The site on the bacterial toxin CcdB posed a problem of mixed chemistry. Exposed leucine, valine and isoleucine side chains lay among histidines, a glutamine and positively charged residues. Covering nonpolar surface is generally favorable, but a polar group that loses its water needs a new partner, and a binder had to manage both at once.

The CcdB target sequence: MEQYCAYENTGSGKKVFPYLINLQHPVANVLKHILVAPVIEQNQLPDTQPPTKICPVITIAGQTYIVMTHMMAGLPQKELGKRVADLTADRAALRDAIAFLINGY

The starting design, a 65-residue minibinder: MEEDVKELLEALRREGYPDLAEEVKRVYYEKKAMYEGMGYSKEETARRVAGDLNKLVLETLPDHN

Predicted complex (target, then binder):
Amino acid sequence: MEQYCAYENTGSGKKVFPYLINLQHPVANVLKHILVAPVIEQNQLPDTQPPTKICPVITIAGQTYIVMTHMMAGLPQKELGKRVADLTADRAALRDAIAFLINGY
Amino acid sequence: MEEDVKELLEALRREGYPDLAEEVKRVYYEKKAMYEGMGYSKEETARRVAGDLNKLVLETLPDHN
Repeated sequence: MEQYCAYENTGSGKKVFPYLINLQHPVANVLKHILVAPVIEQNQLPDTQPPTKICPVITIAGQTYIVMTHMMAGLPQKELGKRVADLTADRAALRDAIAFLINGY
Repeated sequence: MEEDVKELLEALRREGYPDLAEEVKRVYYEKKAMYEGMGYSKEETARRVAGDLNKLVLETLPDHN
């Protein structure tokens, strides 16, 4: 599993959250649980959307998704399917969102 | 301590981060005790602790590879 890549969600939430972003530092790949953030299509959110600083906008296969960073959680690795995107170009935005949520600024 | 967490401590030491390995160990026991005190099951405690350790490693180590 490559850090800052998007994977198919094979778990129970896949209809709402089709992809999971691997946020886990590679040294932690020995853990049974992988740290991920789900993504959702912008048009499936309610009228009030979270701030883009916390929930960055990304593109997967030409479609726009919102990274629900505040929903990051450890999941069993088996809930991640095949890799569908490389999001390393979005690393700065993803790291900023994670840092804001963990540290508060 | 779960075997995968022990492997994480060993990997951190091997990669040159012994101080972080000691902090991960300390946080493991603190968070485990906290979640058990809140009444979480063994399985949910393990999942929550692993998430907390992942976040600690992610925030402390630089991006690489």

The binder met the target through helix 1, helix 3 and its C-terminal loop. All structures and binding effects described here were predicted by computation, and none was measured. Each variant was made from the incumbent, the best design up to that point, and compared with it.

## Variant 1: G51A

G51A, in helix 3, gave a better predicted binder and was carried forward. The glycine had only grazed target L35, and the alanine lightly touched G74 as well, while binder N54 lost its hydrogen bond to the backbone of target H33. The methyl group may have filled a small gap. It may also have steadied the helix, since alanine favors helical geometry far more than glycine does.

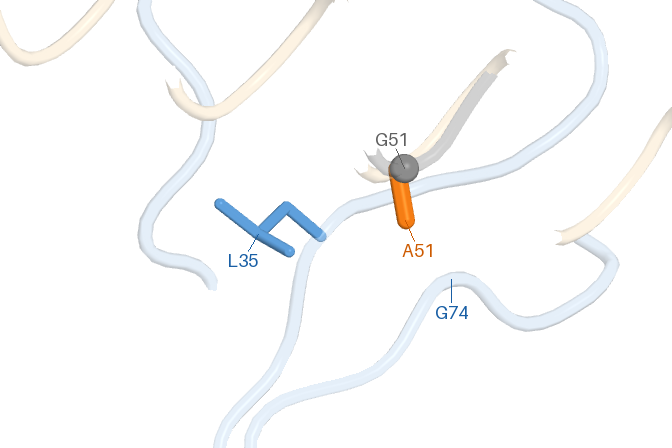
G51A beside target L35 and G74, with the old side chain in gray, the new one in orange and target residues in blue. Only one of the repeated predictions is pictured each time, with dashes for its possible hydrogen bonds; a bond that most other predictions lack is treated as absent in the text.

## Variant 2: E59V and P62L

With E59V in helix 3 and P62L in the loop, the design was a comparable predicted binder, and the incumbent stayed. Valine rested against target I102, as glutamate had. Position 62 exchanged a backbone hydrogen bond to target H25 for packing against R95 and A99. Elsewhere, binder N54 reached target L31, but packing on target V27, H33 and R91 was reduced. Gains and losses may have cancelled.

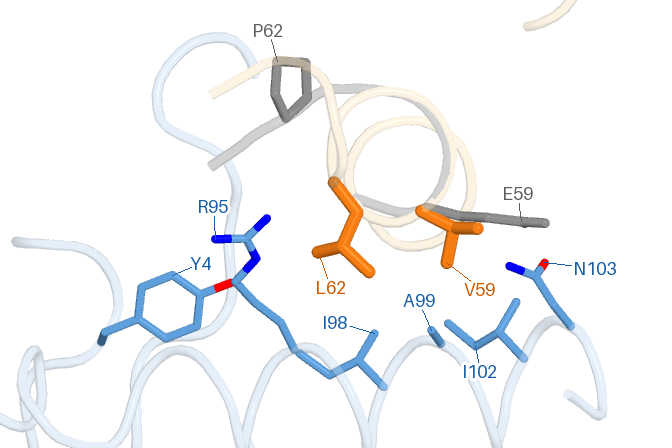
P62L and E59V near target R95, A99 and I102, with the old binder superimposed on the new pose.

## Variant 3: D4W and A50Y

Pairing D4W in helix 1 with A50Y in helix 3 produced a far poorer predicted binder. Where alanine had met only target H33, tyrosine also reached L31 and G74 and hydrogen-bonded to Q24 and the H33 backbone. Tryptophan kept the aspartate's contact with target L31 but lost both the packing and the backbone hydrogen bond at K32. Binder E7 and L8 also parted from target V27 and V30 between them. One or both bulky rings probably displaced helix 1, a reminder that new contacts can come at the expense of existing ones.

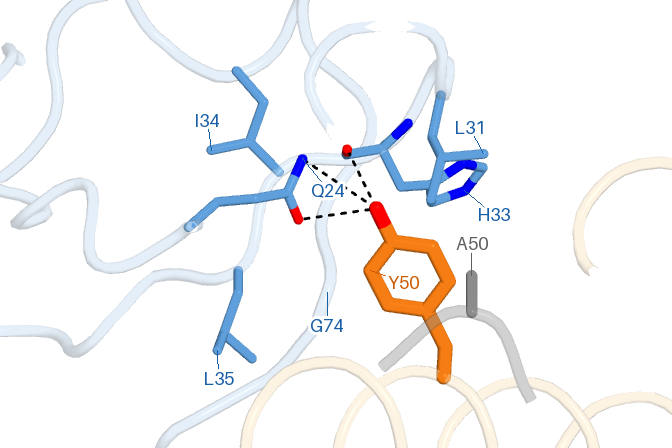
A50Y among target Q24, L31, H33 and G74.

## Variant 4: L8Y and L61T

The variant carrying L8Y in helix 1 and L61T in the loop was a much poorer predicted binder. It could not be placed reliably on the target, so its contacts were unknown. In the incumbent, L8 lay against target V27, A28 and L31, and L61 against target H25. Tyrosine may have been too large for the first site, or threonine too short and polar for the second.

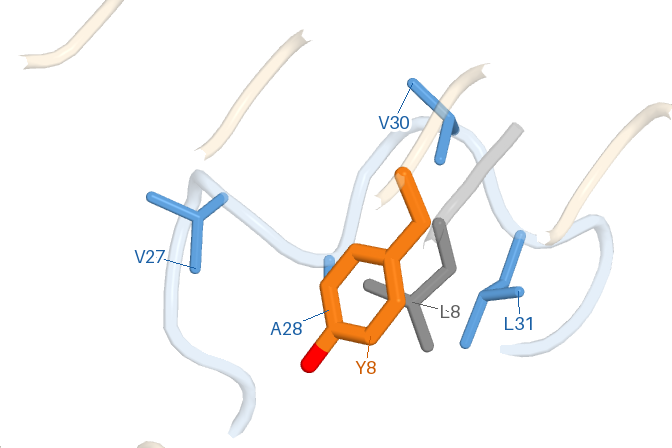
L8Y with target V27, A28, V30 and L31.

## Variant 5: R47A, E59M and H64S

R47A and E59M in helix 3, together with H64S in the loop, made a better predicted binder, which became the incumbent. Positions 47 and 64 still touched target H33 and P26, respectively. Methionine spread across target R95, I98, A99 and I102, whereas glutamate had reached only I102, and binder L61 gained a backbone hydrogen bond to target R95. A flexible, uncharged chain plausibly suited this largely nonpolar stretch of target helix, although the three substitutions were not tested apart.

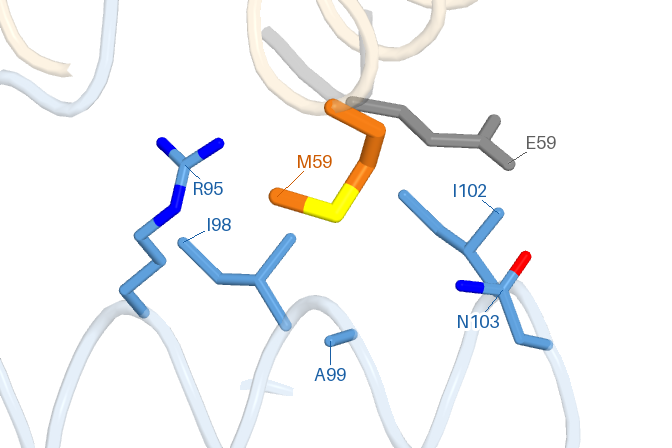
E59M alongside target R95, I98, A99 and I102.

## Variant 6: K55A

A poorer predicted binder resulted from K55A in helix 3. The lysine had lain across target L35, M72 and I102, but alanine only brushed L35 and I102. Binder M59 also lost touch with target I102. Lysine carries four methylene groups beneath its charge, and these probably served as a nonpolar cover that alanine was too short to supply.

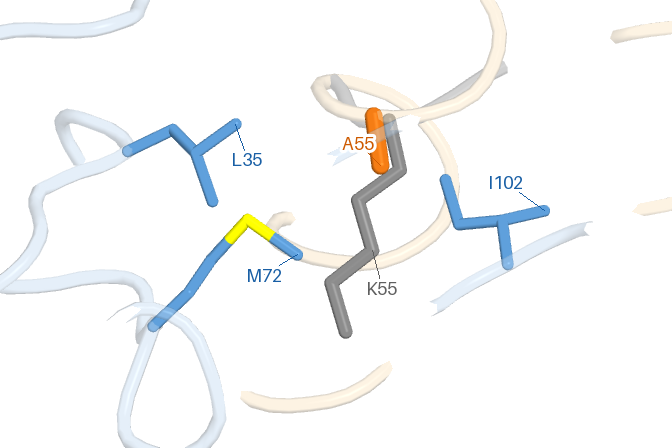
K55A facing target L35, M72 and I102.

## Variant 7: A47E, M59F and S64E

Combining A47E and M59F in helix 3 with S64E in the loop left a far poorer predicted binder. E47 still met target H33, and E64 touched target H25 as well as P26. Phenylalanine sat against target I102 and N103, giving up the methionine's contacts with R95, I98 and A99, while binder K55 came away from target I102. The rigid ring may have fitted badly, or the added carboxylates may have been costly to shield from water.

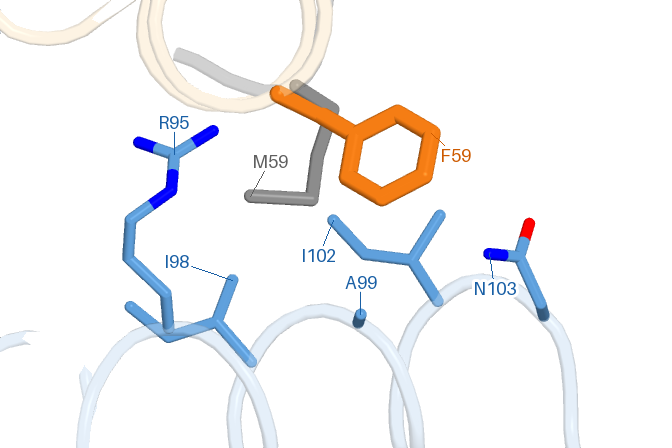
M59F near target R95, I98, A99, I102 and N103.

## Variant 8: D4F, A51V and V57S

D4F in helix 1, with A51V and V57S in helix 3, yielded a much poorer predicted binder. No dependable model of the complex emerged, but the old contacts suggested a risk in each substitution. Phenylalanine could not offer the aspartate's side-chain hydrogen bonding near the backbone of target K32. Valine might have crowded the space by target L35, A73 and G74, and serine offered less nonpolar surface to target H25.

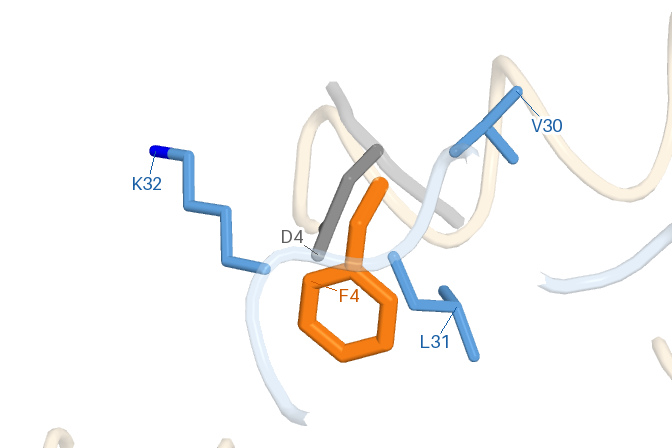
D4F by target V30, L31 and K32, with the variant superimposed on the earlier design's pose.

## Variant 9: L61S

The loop substitution L61S made the design a poorer predicted binder. Serine still touched target H25, but the backbone hydrogen bond to target R95 disappeared. Binder P62 also lost its backbone hydrogen bond to H25, and binder D63 no longer lay against target R91 and R95. The leucine therefore seemed to help position the loop around it.

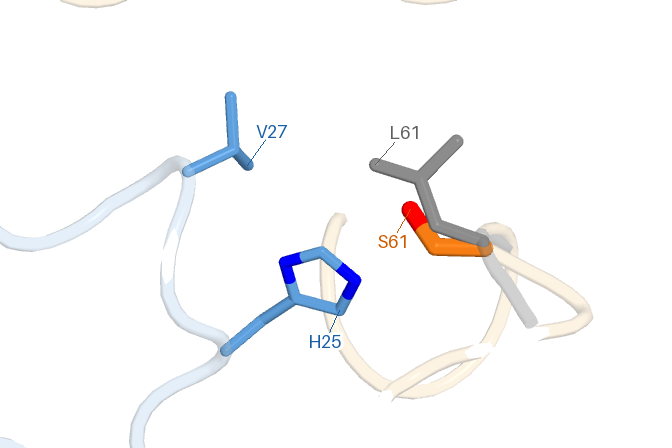
L61S next to target H25 and V27.

## Variant 10: L8V

Shortening a helix 1 side chain by L8V gave a poorer predicted binder. Leucine had spanned target V27, A28 and L31, while valine reached only L31. Both side chains are hydrophobic, so the likely difference was reach, perhaps compounded by valine's weaker preference for helices.

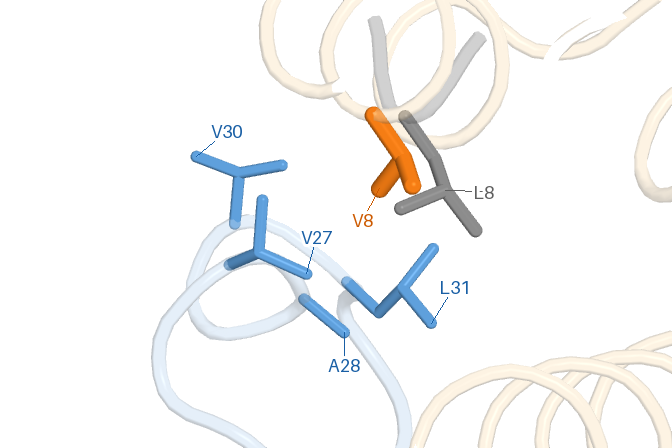
L8V opposite target V27, A28, V30 and L31.

## Variant 11: L8P, L12M and L58R

With L8P and L12M in helix 1 and L58R in helix 3, the variant was a far poorer predicted binder. Its placement on the target was uncertain. The first two leucines had covered the patch around target V27, and L58 had rested on target I98 with a backbone hydrogen bond to R95. Proline probably disrupted helix 1, and arginine would have brought a charge onto nonpolar surface near another arginine. The effect of the milder L12M could not be separated.

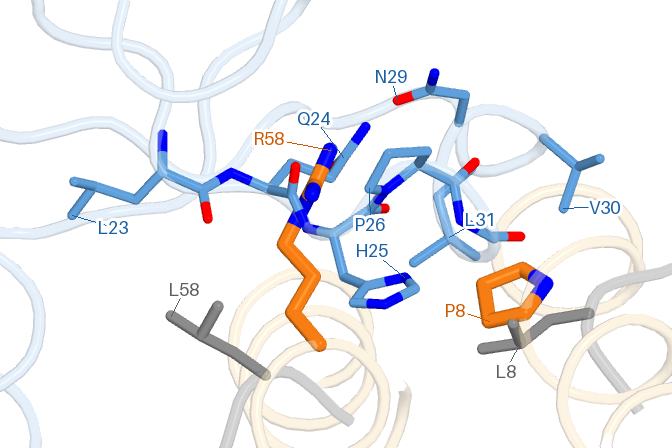
L58R and L8P with target L23, H25, V27 and L31, the variant overlaid on the earlier design's pose.

## Variant 12: L12K, N54D and N65H

A much poorer predicted binder came from L12K in helix 1, N54D in helix 3 and N65H at the C-terminus. No trustworthy bound arrangement was found. Previously, L12 had touched target V27, and N54 had hydrogen-bonded to target Q24 while lying against Q24 and L35. N65 had only skimmed the target. Placing charges at the two packed positions was a plausible cause, since charged groups are expensive to remove from water.

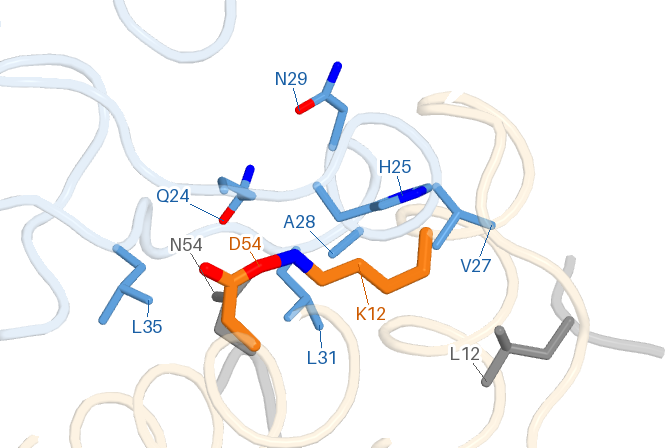
N54D and L12K near target Q24, V27 and L35, the variant overlaid on the earlier design's pose.

## Variant 13: L58V and M59E

The neighboring helix 3 substitutions L58V and M59E produced a poorer predicted binder. Valine retained the leucine's contacts with target I98 and R95 and added Q24 and H25. Glutamate hydrogen-bonded to target N103 but gave up all of the methionine's packing along the target helix. That loss seemed the likelier cause, though valine could have contributed.

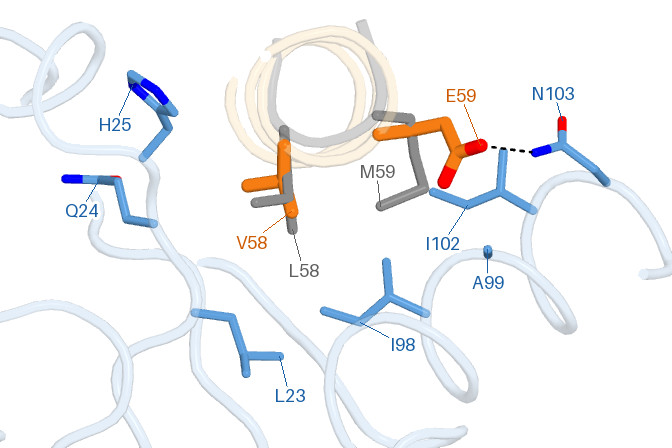
L58V and M59E among target Q24, H25, I98, I102 and N103.

## Variant 14: N54A and M59R

N54A and M59R, both in helix 3, gave a better predicted binder and were carried forward together. Alanine stayed against target Q24 and L35 without the asparagine's hydrogen bond. Arginine kept only target I102 from the methionine's partners, and the backbone hydrogen bonds from binder L58 and L61 to target R95 were lost. The contacts did not explain the gain. Alanine may have stabilized the helix or avoided the cost of burying an amide, but neither substitution was tested alone.

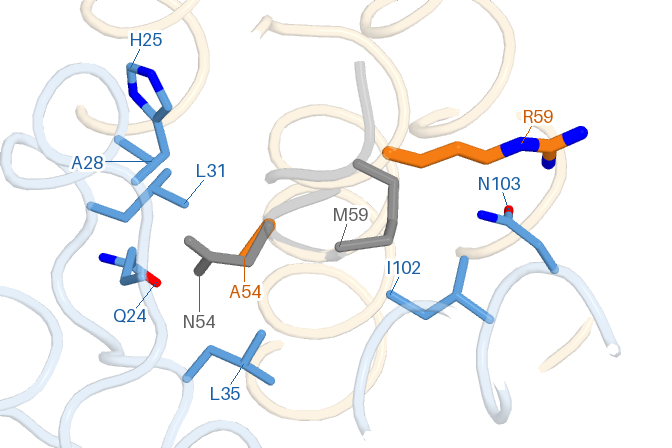
N54A and M59R with target Q24, L35 and I102.

## Variant 15: L58F

After L58F in helix 3, the design was about as good a predicted binder as the incumbent, which was retained. Phenylalanine kept the contact with target I98 and added packing and a backbone hydrogen bond at R95. The binder's loop gained hydrogen bonds to target R95 and Y4, while binder A54 left target Q24. The site apparently had room for a ring but drew no net benefit from it.

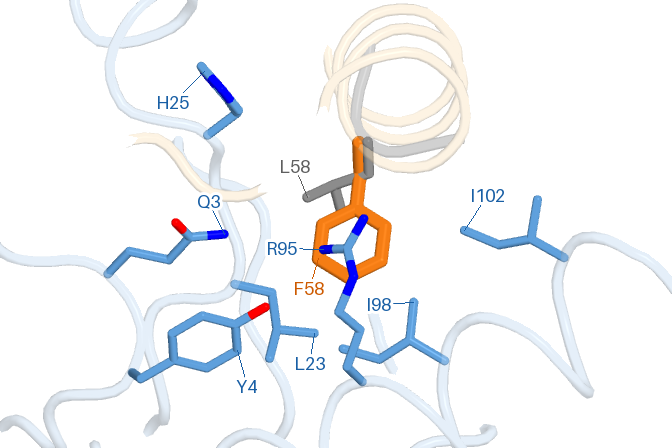
L58F surrounded by target Y4, L23, R95 and I98.

## Variant 16: A11M

A11M in helix 1 made neither a better nor a poorer predicted binder and was not kept. Methionine settled against target V27, which alanine had scarcely reached. Binder L8 and L12 already touched that valine, so further cover may have added little.

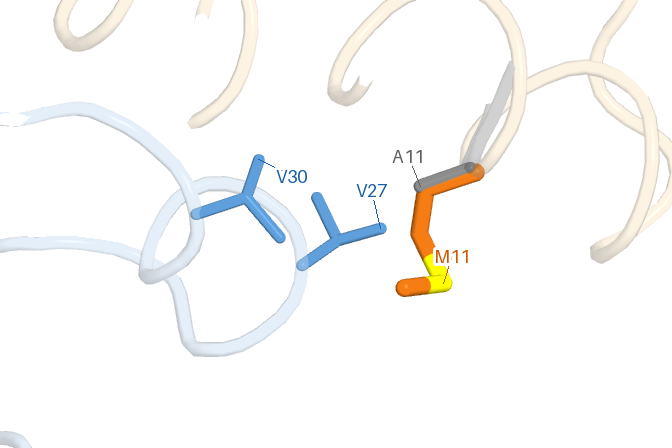
A11M beside target V27 and V30.

## Variant 17: S64D

The loop variant S64D was a similar predicted binder, leaving the incumbent in place. Serine had no lasting contact with the target, whereas aspartate formed a salt bridge with target R91, and binder D63 gained a hydrogen bond to target Y4. On a mobile loop, such pairings may only have repaid the cost of lost water and lost flexibility.

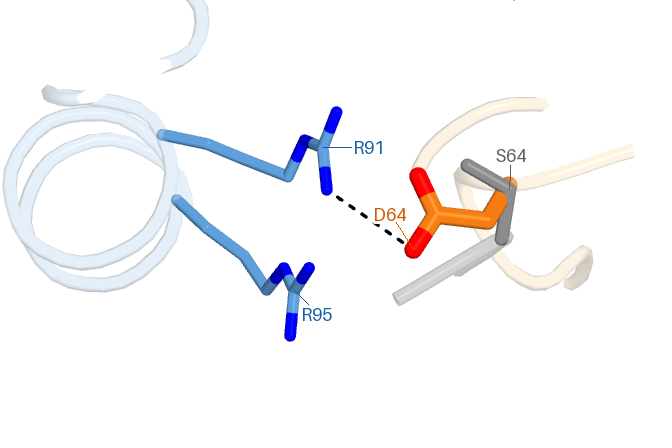
S64D near target R91 and R95.

## The final design and what the site favored

Variant 14 was the best design overall and a far better predicted binder than the start, with a confidently modelled interface. It differed from the starting sequence by R47A, G51A, N54A, E59R and H64S.

The final sequence: MEEDVKELLEALRREGYPDLAEEVKRVYYEKKAMYEGMGYSKEETAARVAADLAKLVLRTLPDSN

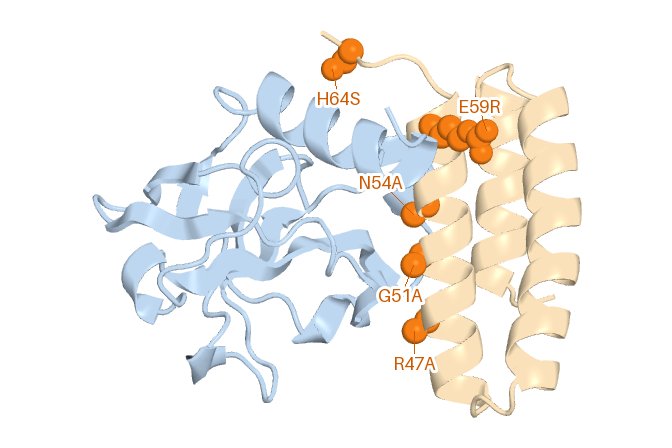
The final complex, with the target in pale blue, the binder in pale orange and side chains that differ from the start as orange spheres.

The predictions favored nonpolar contact from side chains of the right length. Single substitutions supported leucine at binder position 8 against target V27, A28 and L31, a long chain such as lysine at 55 across target L35, M72 and I102, and leucine at 61 beside target H25. They also favored alanine over glycine at 51. Position 58 accepted either leucine or phenylalanine against target I98.

Combined substitutions gave less certain guidance. They were consistent with keeping binder D4 for its hydrogen bond to the target K32 backbone, nonpolar residues at 12 and 57, and small residues at 47, 50 and 54, facing the target's H33 and L35. Long, flexible methionine or arginine at 59, beside target I102, appeared in improved variants.

The predictions argued against shortening positions 8, 55 or 61. More tentatively, they disfavored aromatic rings at 4, 8, 50 and 59, proline within helix 1, and new charges at 12, 54 and 58. Binder D63 kept a salt bridge with target R95, but adding one to R91, or more packing on V27, brought no clear predicted benefit.